# Reading side-chain swaps in a minibinder for a DUF3127 protein

The target is a bacterial DUF3127 domain-containing protein.

Target sequence: MEITGRLIKKLPQQSGTSTKGEWKKQEFIIETQENFPKKICMNVWGAEKVDELAGYGEGENLKISVNIESREFNQRWYTDVRAWKVERLSEGGQEQAKPRTAGQSEITDPFSSDGGEDDLPF

Starting binder sequence: SFSYEELLNSEAYKKFKKKYQELNDEMDRAMEEKVREVEQQGGEGLEERIEEVIRRIMNEYQGERHLLEEDLEEEFEKQQQ

Here is the predicted structure of the unmutated complex.
């Protein structure tokens, strides 16, 4: 699933340590470019993706490939919007050729859509 | 080369699924226990405090699941050699 919008804000990085290593996470806010703009809080996981996110500036137009998952607990639903690919959309002064990965980028984050027992992470 | 179907039947994937389910079960138990503790304490902002502990625990376990996903991806890449 792909969402396009303007990067509004990057939230502070988060990290943790386990016996298997360190994890990193960063949340960020995208504003959609519709007649009634919406704000979406998304996140990336992993040091490489967090570093990549640091390379984008506020106000840039982005195309974000996301996996959306919800989990129920205590009669509430908690929704996670995880970005697994971020692409810069060219707008004024930038390279106009977009990557040829647009058709490929929607296909596989093999581990994010584990819909439980009946779905595969690929 | 290592196919998608071979991965699904692999020992690595079976271990991943088992650990993934164990983490989800452990997360649920941790949230239930911590929510019960906060409820017993009572006081002002109870609902907000419950929400905070749930979100914190979910975030920690999402981090652990991410590390499991990295391990499986690494194994799959080795099979592609």
């Amino acid at each position: 699933m792909e969402i396009t919008g303007r990067l509004i804000k990057k939230l502070p990085q988060q990290s943790g340590t386990s016996t298997k290593g360190e994890w990193k996470k960063q949340e960020f806010i995208i504003e959609t470019q519709e007649n009634f703009p919406k704000k979406i809080c998304m996140n990336v996981w992993g040091a490489e993706k967090v570093d990549e996110l640091a390379g984008y500036g506020e106000g840039e137009n982005l195309k974000i490939s996301v996996n959306i998952e919800s989990r129920e607990f205590n009669q509430r639903w908690y929704t996670d919007v995880r970005a697994w690919k971020v692409e810069r959309l060219s707008e004024g002064g930038q390279e106009q050729a977009k990557p040829r990965t647009a058709g490929q980028s929607e296909i596989t984050d093999p581990f994010s859509s584990d819909g439980g027992e009946d779905d595969l992470p690929f | 080369s290592f196919s998608y179907e071979e991965l699904l039947n692999s020992e690595a994937y079976k271990k991943f699924k088992k650990k993934y389910q164990e983490l989800n079960d452990e997360m649920d138990r941790a949230m239930e226990e911590k929510v019960r503790e906060v409820e017993q304490q009572g006081g002002e902002g109870l609902e907000e405090r419950i929400e905070e502990v749930i979100r914190r625990i979910m975030n920690e376990y999402q981090g652990e699941r991410h590390l499991l996903e990295e391990d499986l991806e690494e194994e799959f890449e080795k099979q592609q050699q």

Every structure and binding effect described here is predicted by computer, and none is measured in a laboratory.

## 1. Y13K and L67D

What do charges at these positions in binder helices 2 and 3 do? Predicted affinity decreases relative to the parent (the best design so far), which is kept. Leu67 lies against target Lys20, Gly21, Glu22 and Trp23. Asp67 keeps only Lys20 and adds a hydrogen bond to Ser18. Lys13 loses tyrosine's faint touch on the target's C-terminal tail, and the binder shifts. Lost nonpolar packing may be the cost, though either swap could be responsible.

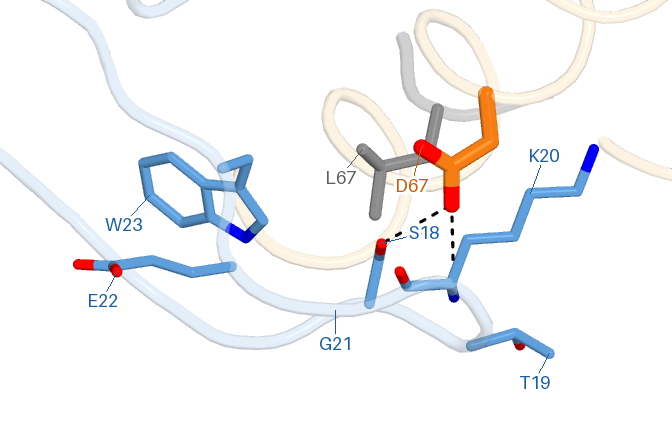
L67D near target Ser18, Lys20 and Trp23, with the old side chain gray, the new one orange and the target blue. Dashes in these pictures mark polar contacts in a single prediction; the discussion ignores those that don't recur across predictions.

## 2. D28Y

How does tyrosine compare with aspartate in helix 2? This mutant ranks higher and becomes the parent. Asp28 forms a salt bridge with target Arg71, whereas Tyr28 packs against target Phe73 and hydrogen-bonds to the Glu72 backbone. Binder Val35 also reaches Phe73. A ring that supplies both packing and a hydrogen bond appears to be worth more here than the charge pair.

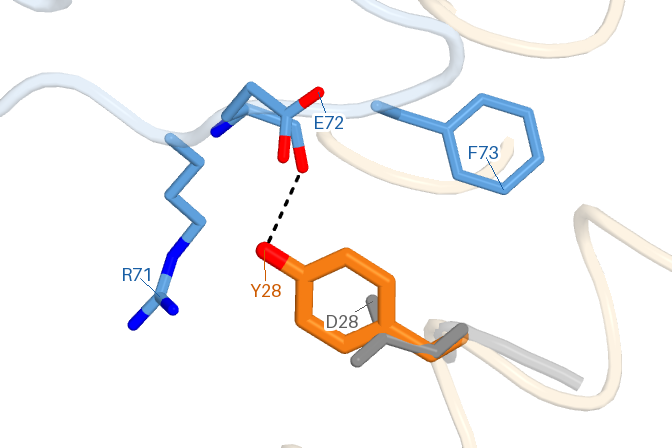
D28Y beside target Arg71, Glu72 and Phe73.

## 3. N24Y and H66M

What about another tyrosine in helix 2, with methionine in helix 3? The pair is predicted to be deleterious and is dropped. Tyr24 keeps asparagine's hydrogen bond to target Arg71 and adds packing there. Met66 touches target Trp45, as histidine does, and also Arg82. However, the binder shifts and its helix 1 loses target Leu120 and Phe122, so the local gains may come with a poorer overall fit.

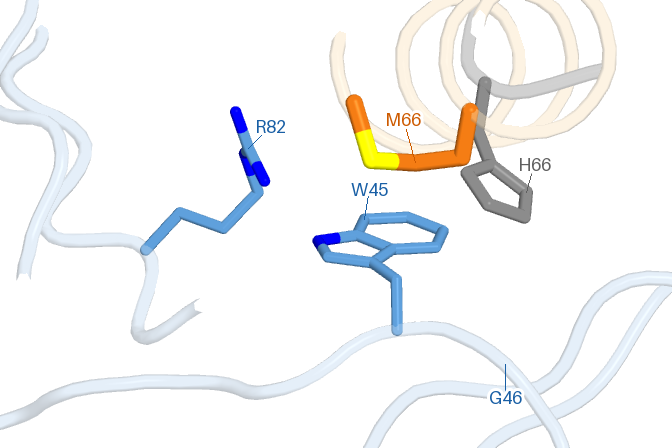
H66M among target Trp45, Gly46 and Arg82.

## 4. L8E and R65Q

Does it matter if helix 1 gains a charge while helix 3 loses one? The result is computed to be neutral, so the parent stays. Glu8 gives up leucine's contact with target Leu120, and other tail contacts fade. Gln65 trades a salt bridge with target Glu69 for a hydrogen bond to Arg71, removing a clash of like charges. The effects may cancel, or each may be small.

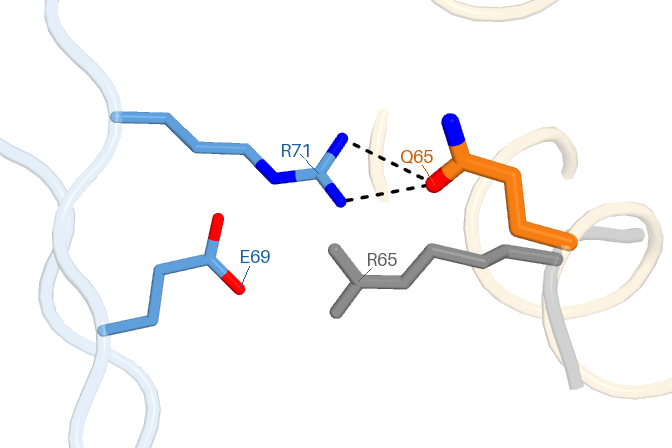
R65Q near target Glu69 and Arg71.

## 5. E64T

What follows from a shorter, uncharged side chain at this spot in helix 3? Predicted affinity is essentially unchanged, and the swap is not kept. Glu64 rests against target Ser18. Thr64 adds a hydrogen bond to it and touches Lys20. A surface hydrogen bond competes with water, which may explain the lack of gain.

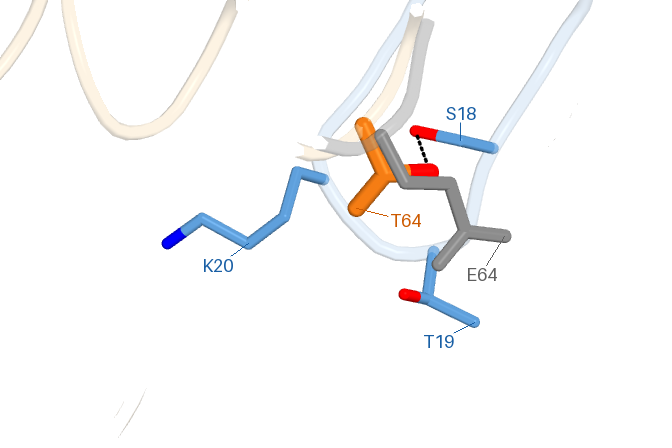
E64T beside target Ser18, Thr19 and Lys20.

## 6. F16Q and M31N

How does helix 2 fare with amides replacing two hydrophobic residues? The mutant underperforms in silico by a wide margin and is discarded. Gln16 loses phenylalanine's contact with target Pro121, and helix 1 lets go of the tail. Asn31 still meets target Phe73, but offers it less nonpolar surface than methionine. Either swap could weaken the interface or the binder's own core.

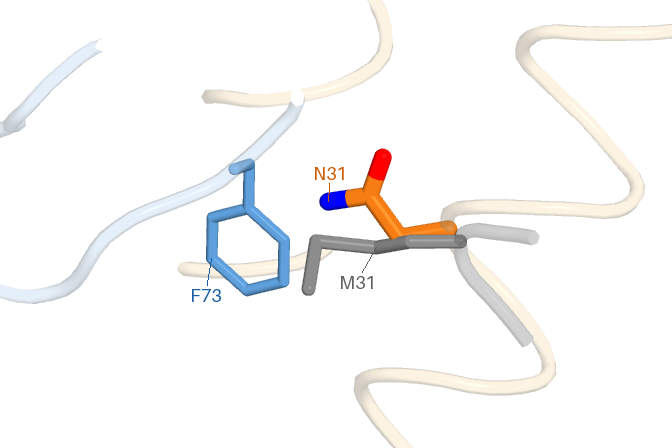
M31N next to target Phe73.

## 7. H66F and E73K

What do a phenylalanine and a charge reversal bring to helix 3? Predicted affinity increases, and both swaps pass into the parent. His66 contacts target Trp45, while Phe66 reaches Trp23 and Gly46 as well. Binder Lys73 retains glutamate's contact with target Phe111 and adds Phe122. A nonpolar ring plausibly suits the two tryptophans, and lysine the acidic tail, but the credit cannot be divided.

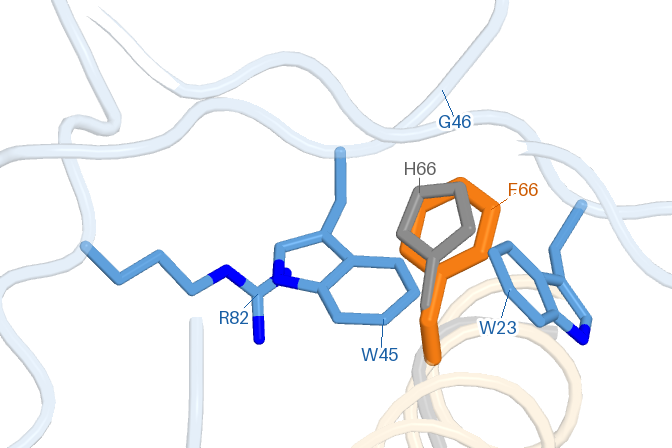
H66F with target Trp23, Trp45, Gly46 and Arg82.

## 8. N24D and N59L

What happens when asparagines in helices 2 and 3 become an acid and a leucine? The combination is computed to be favorable and is carried forward. In this parent, Asn24 has no steady partner, whereas Asp24 forms a salt bridge with target Arg71. Leu59 gives up hydrogen bonds to target Gln14 and Lys25, but packs against both and against Trp23 and Trp45. Charge pairing and burial of nonpolar surface may both contribute.

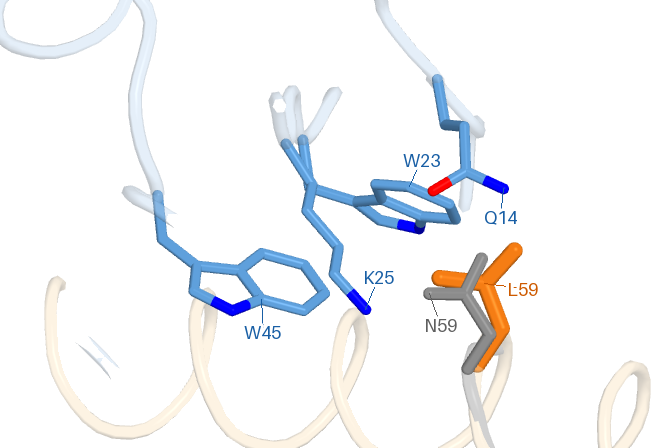
N59L among target Gln14, Trp23, Lys25 and Trp45.

## 9. E33A and V38I

Do alanine and isoleucine in helix 2 make a difference? The mutant ranks level with the parent, which is retained. Neither position holds a steady contact with the target before or after, which probably explains the tolerance.

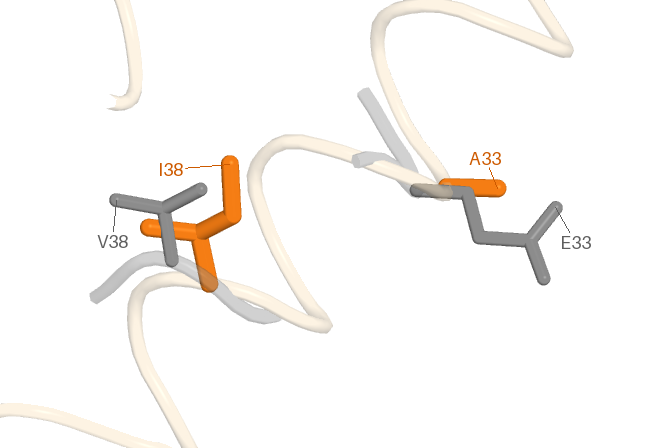
E33A and V38I, with no target residue close enough to draw.

## 10. I54V and R65A

What comes of trimming two side chains in helix 3? The pair is predicted to be neutral and is left behind. Like isoleucine, Val54 packs against target Phe73 and Tyr78. Ala65 loses both the attraction to target Glu69 and the repulsion from Arg71 and Arg82. Together with R65Q, this suggests that the binder's arginine offers little net benefit.

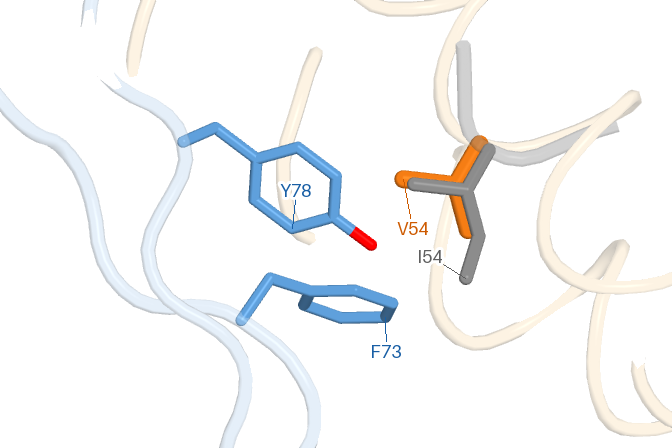
I54V against target Phe73 and Tyr78.

## 11. E74R

How does a charge reversal late in helix 3 play out? Predicted affinity holds about steady, and the parent stands. Unlike its neighbor Lys73, binder residue 74 has no lasting target contact as either glutamate or arginine. Added positive charge alone does not seem to be enough.

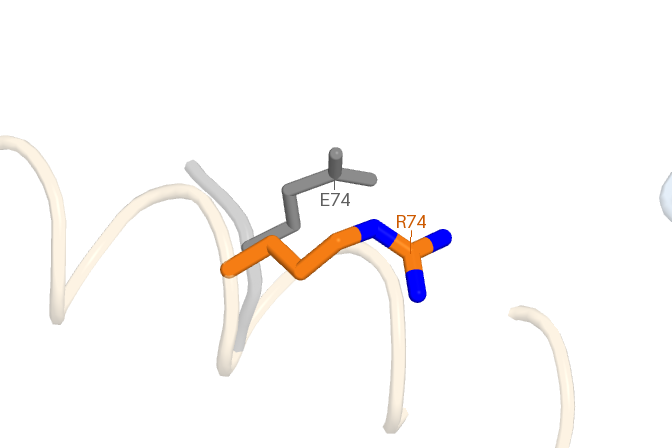
E74R, with no target residue near enough to show.

## 12. M31F

Does an aromatic ring suit this helix 2 position? The swap is computed to be unfavorable, so methionine remains. Both side chains touch target Phe73, but in the mutant, binder Met58 loses target Arg71 and binder Tyr13 loses Pro121. Those contacts also lapse in neutral mutants, so they explain little. Flexible methionine may simply fit better than a rigid ring.

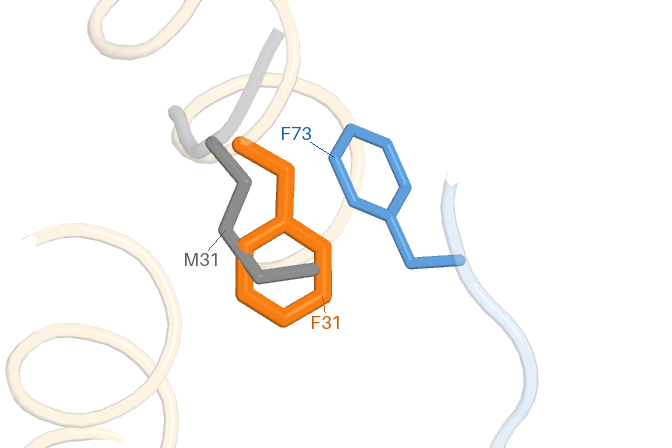
M31F beside target Phe73.

## 13. G63W

What if a glycine in helix 3 becomes tryptophan? Predicted affinity decreases sharply, and the swap is rejected. Gly63 only grazes target Trp23 and Trp45. Trp63 packs against both and hydrogen-bonds to Ser18, but the binder moves and its tail contacts rearrange. Glycine probably permits a close approach that the bulky ring prevents.

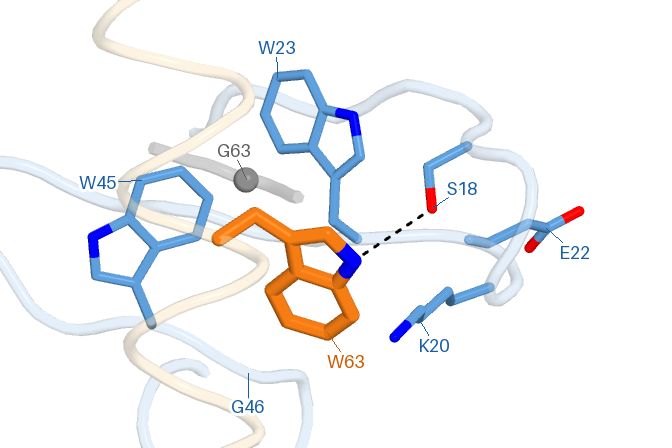
G63W near target Ser18, Trp23 and Trp45.

## 14. V38I and E39R

How do neighboring swaps in helix 2 compare with the parent? The mutant performs about the same in silico and is set aside. Ile38 again makes no steady contact. Arg39 gains a hydrogen bond to target Asn74 that glutamate lacks, apparently too peripheral to count.

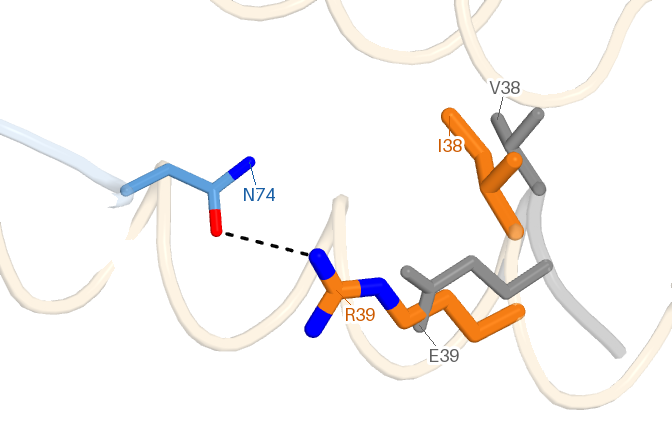
E39R and V38I near target Asn74.

## 15. E39R and L46V

What if that arginine is paired with a valine in helix 3? The predicted effect is neutral, leaving the parent in place. Arg39 now only brushes target Asn74, suggesting that its hydrogen bond is fragile. Binder position 46 stays clear of the target as either leucine or valine.

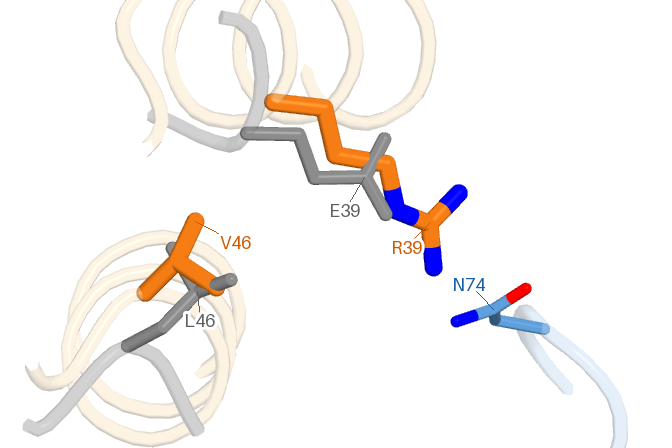
E39R and L46V, shown with target Asn74.

## 16. K18R and I54V

What do conservative swaps in helices 2 and 3 yield? The mutant ranks alongside the parent, and neither swap is adopted. Binder position 18 has no steady partner either way, and Val54 again preserves the packing against target Phe73 and Tyr78. Isoleucine's extra carbon seems dispensable.

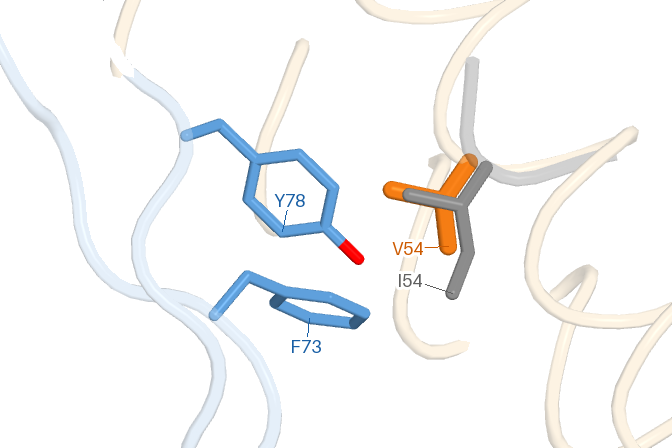
I54V alongside target Phe73 and Tyr78.

## What the predictions favor

The best design is the mutant from trial 8, carrying N24D, D28Y, N59L, H66F and E73K. It ranks far higher than the starting binder, and its interface is predicted with confidence.

Final binder sequence: SFSYEELLNSEAYKKFKKKYQELDDEMYRAMEEKVREVEQQGGEGLEERIEEVIRRIMLEYQGERFLLEEDLKEEFEKQQQ

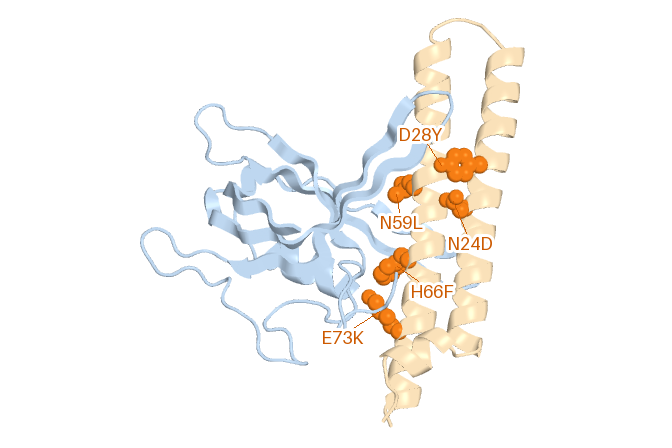
The final complex, with the target pale blue, the binder pale orange and the side chains that differ from the start as orange spheres.

The predictions favor nonpolar cover for two aromatic patches. Around target Phe73 and Tyr78, the binder does well with Tyr28, the only gain traced to a single swap, along with flexible Met31 and isoleucine or valine at 54. Around target Trp23 and Trp45, the preferred set is Leu59, Phe66 and Leu67, with tiny Gly63 leaving room.

Charges appear useful where they have a partner. In the final model, binder Asp24 pairs with target Arg71, and binder Lys73 with target Asp109. Binder Glu51 and Glu69, never varied, pair with target Arg76 and Arg82. Binder Phe16 and Lys73 also lie against the hydrophobic residues of the tail.

The predictions argue against bulk at binder position 63 and phenylalanine at 31 and, less directly, against polar replacements at 16, 31 and 67. Extra hydrogen bonds at the rim and swaps away from the target bring no clear computed gain.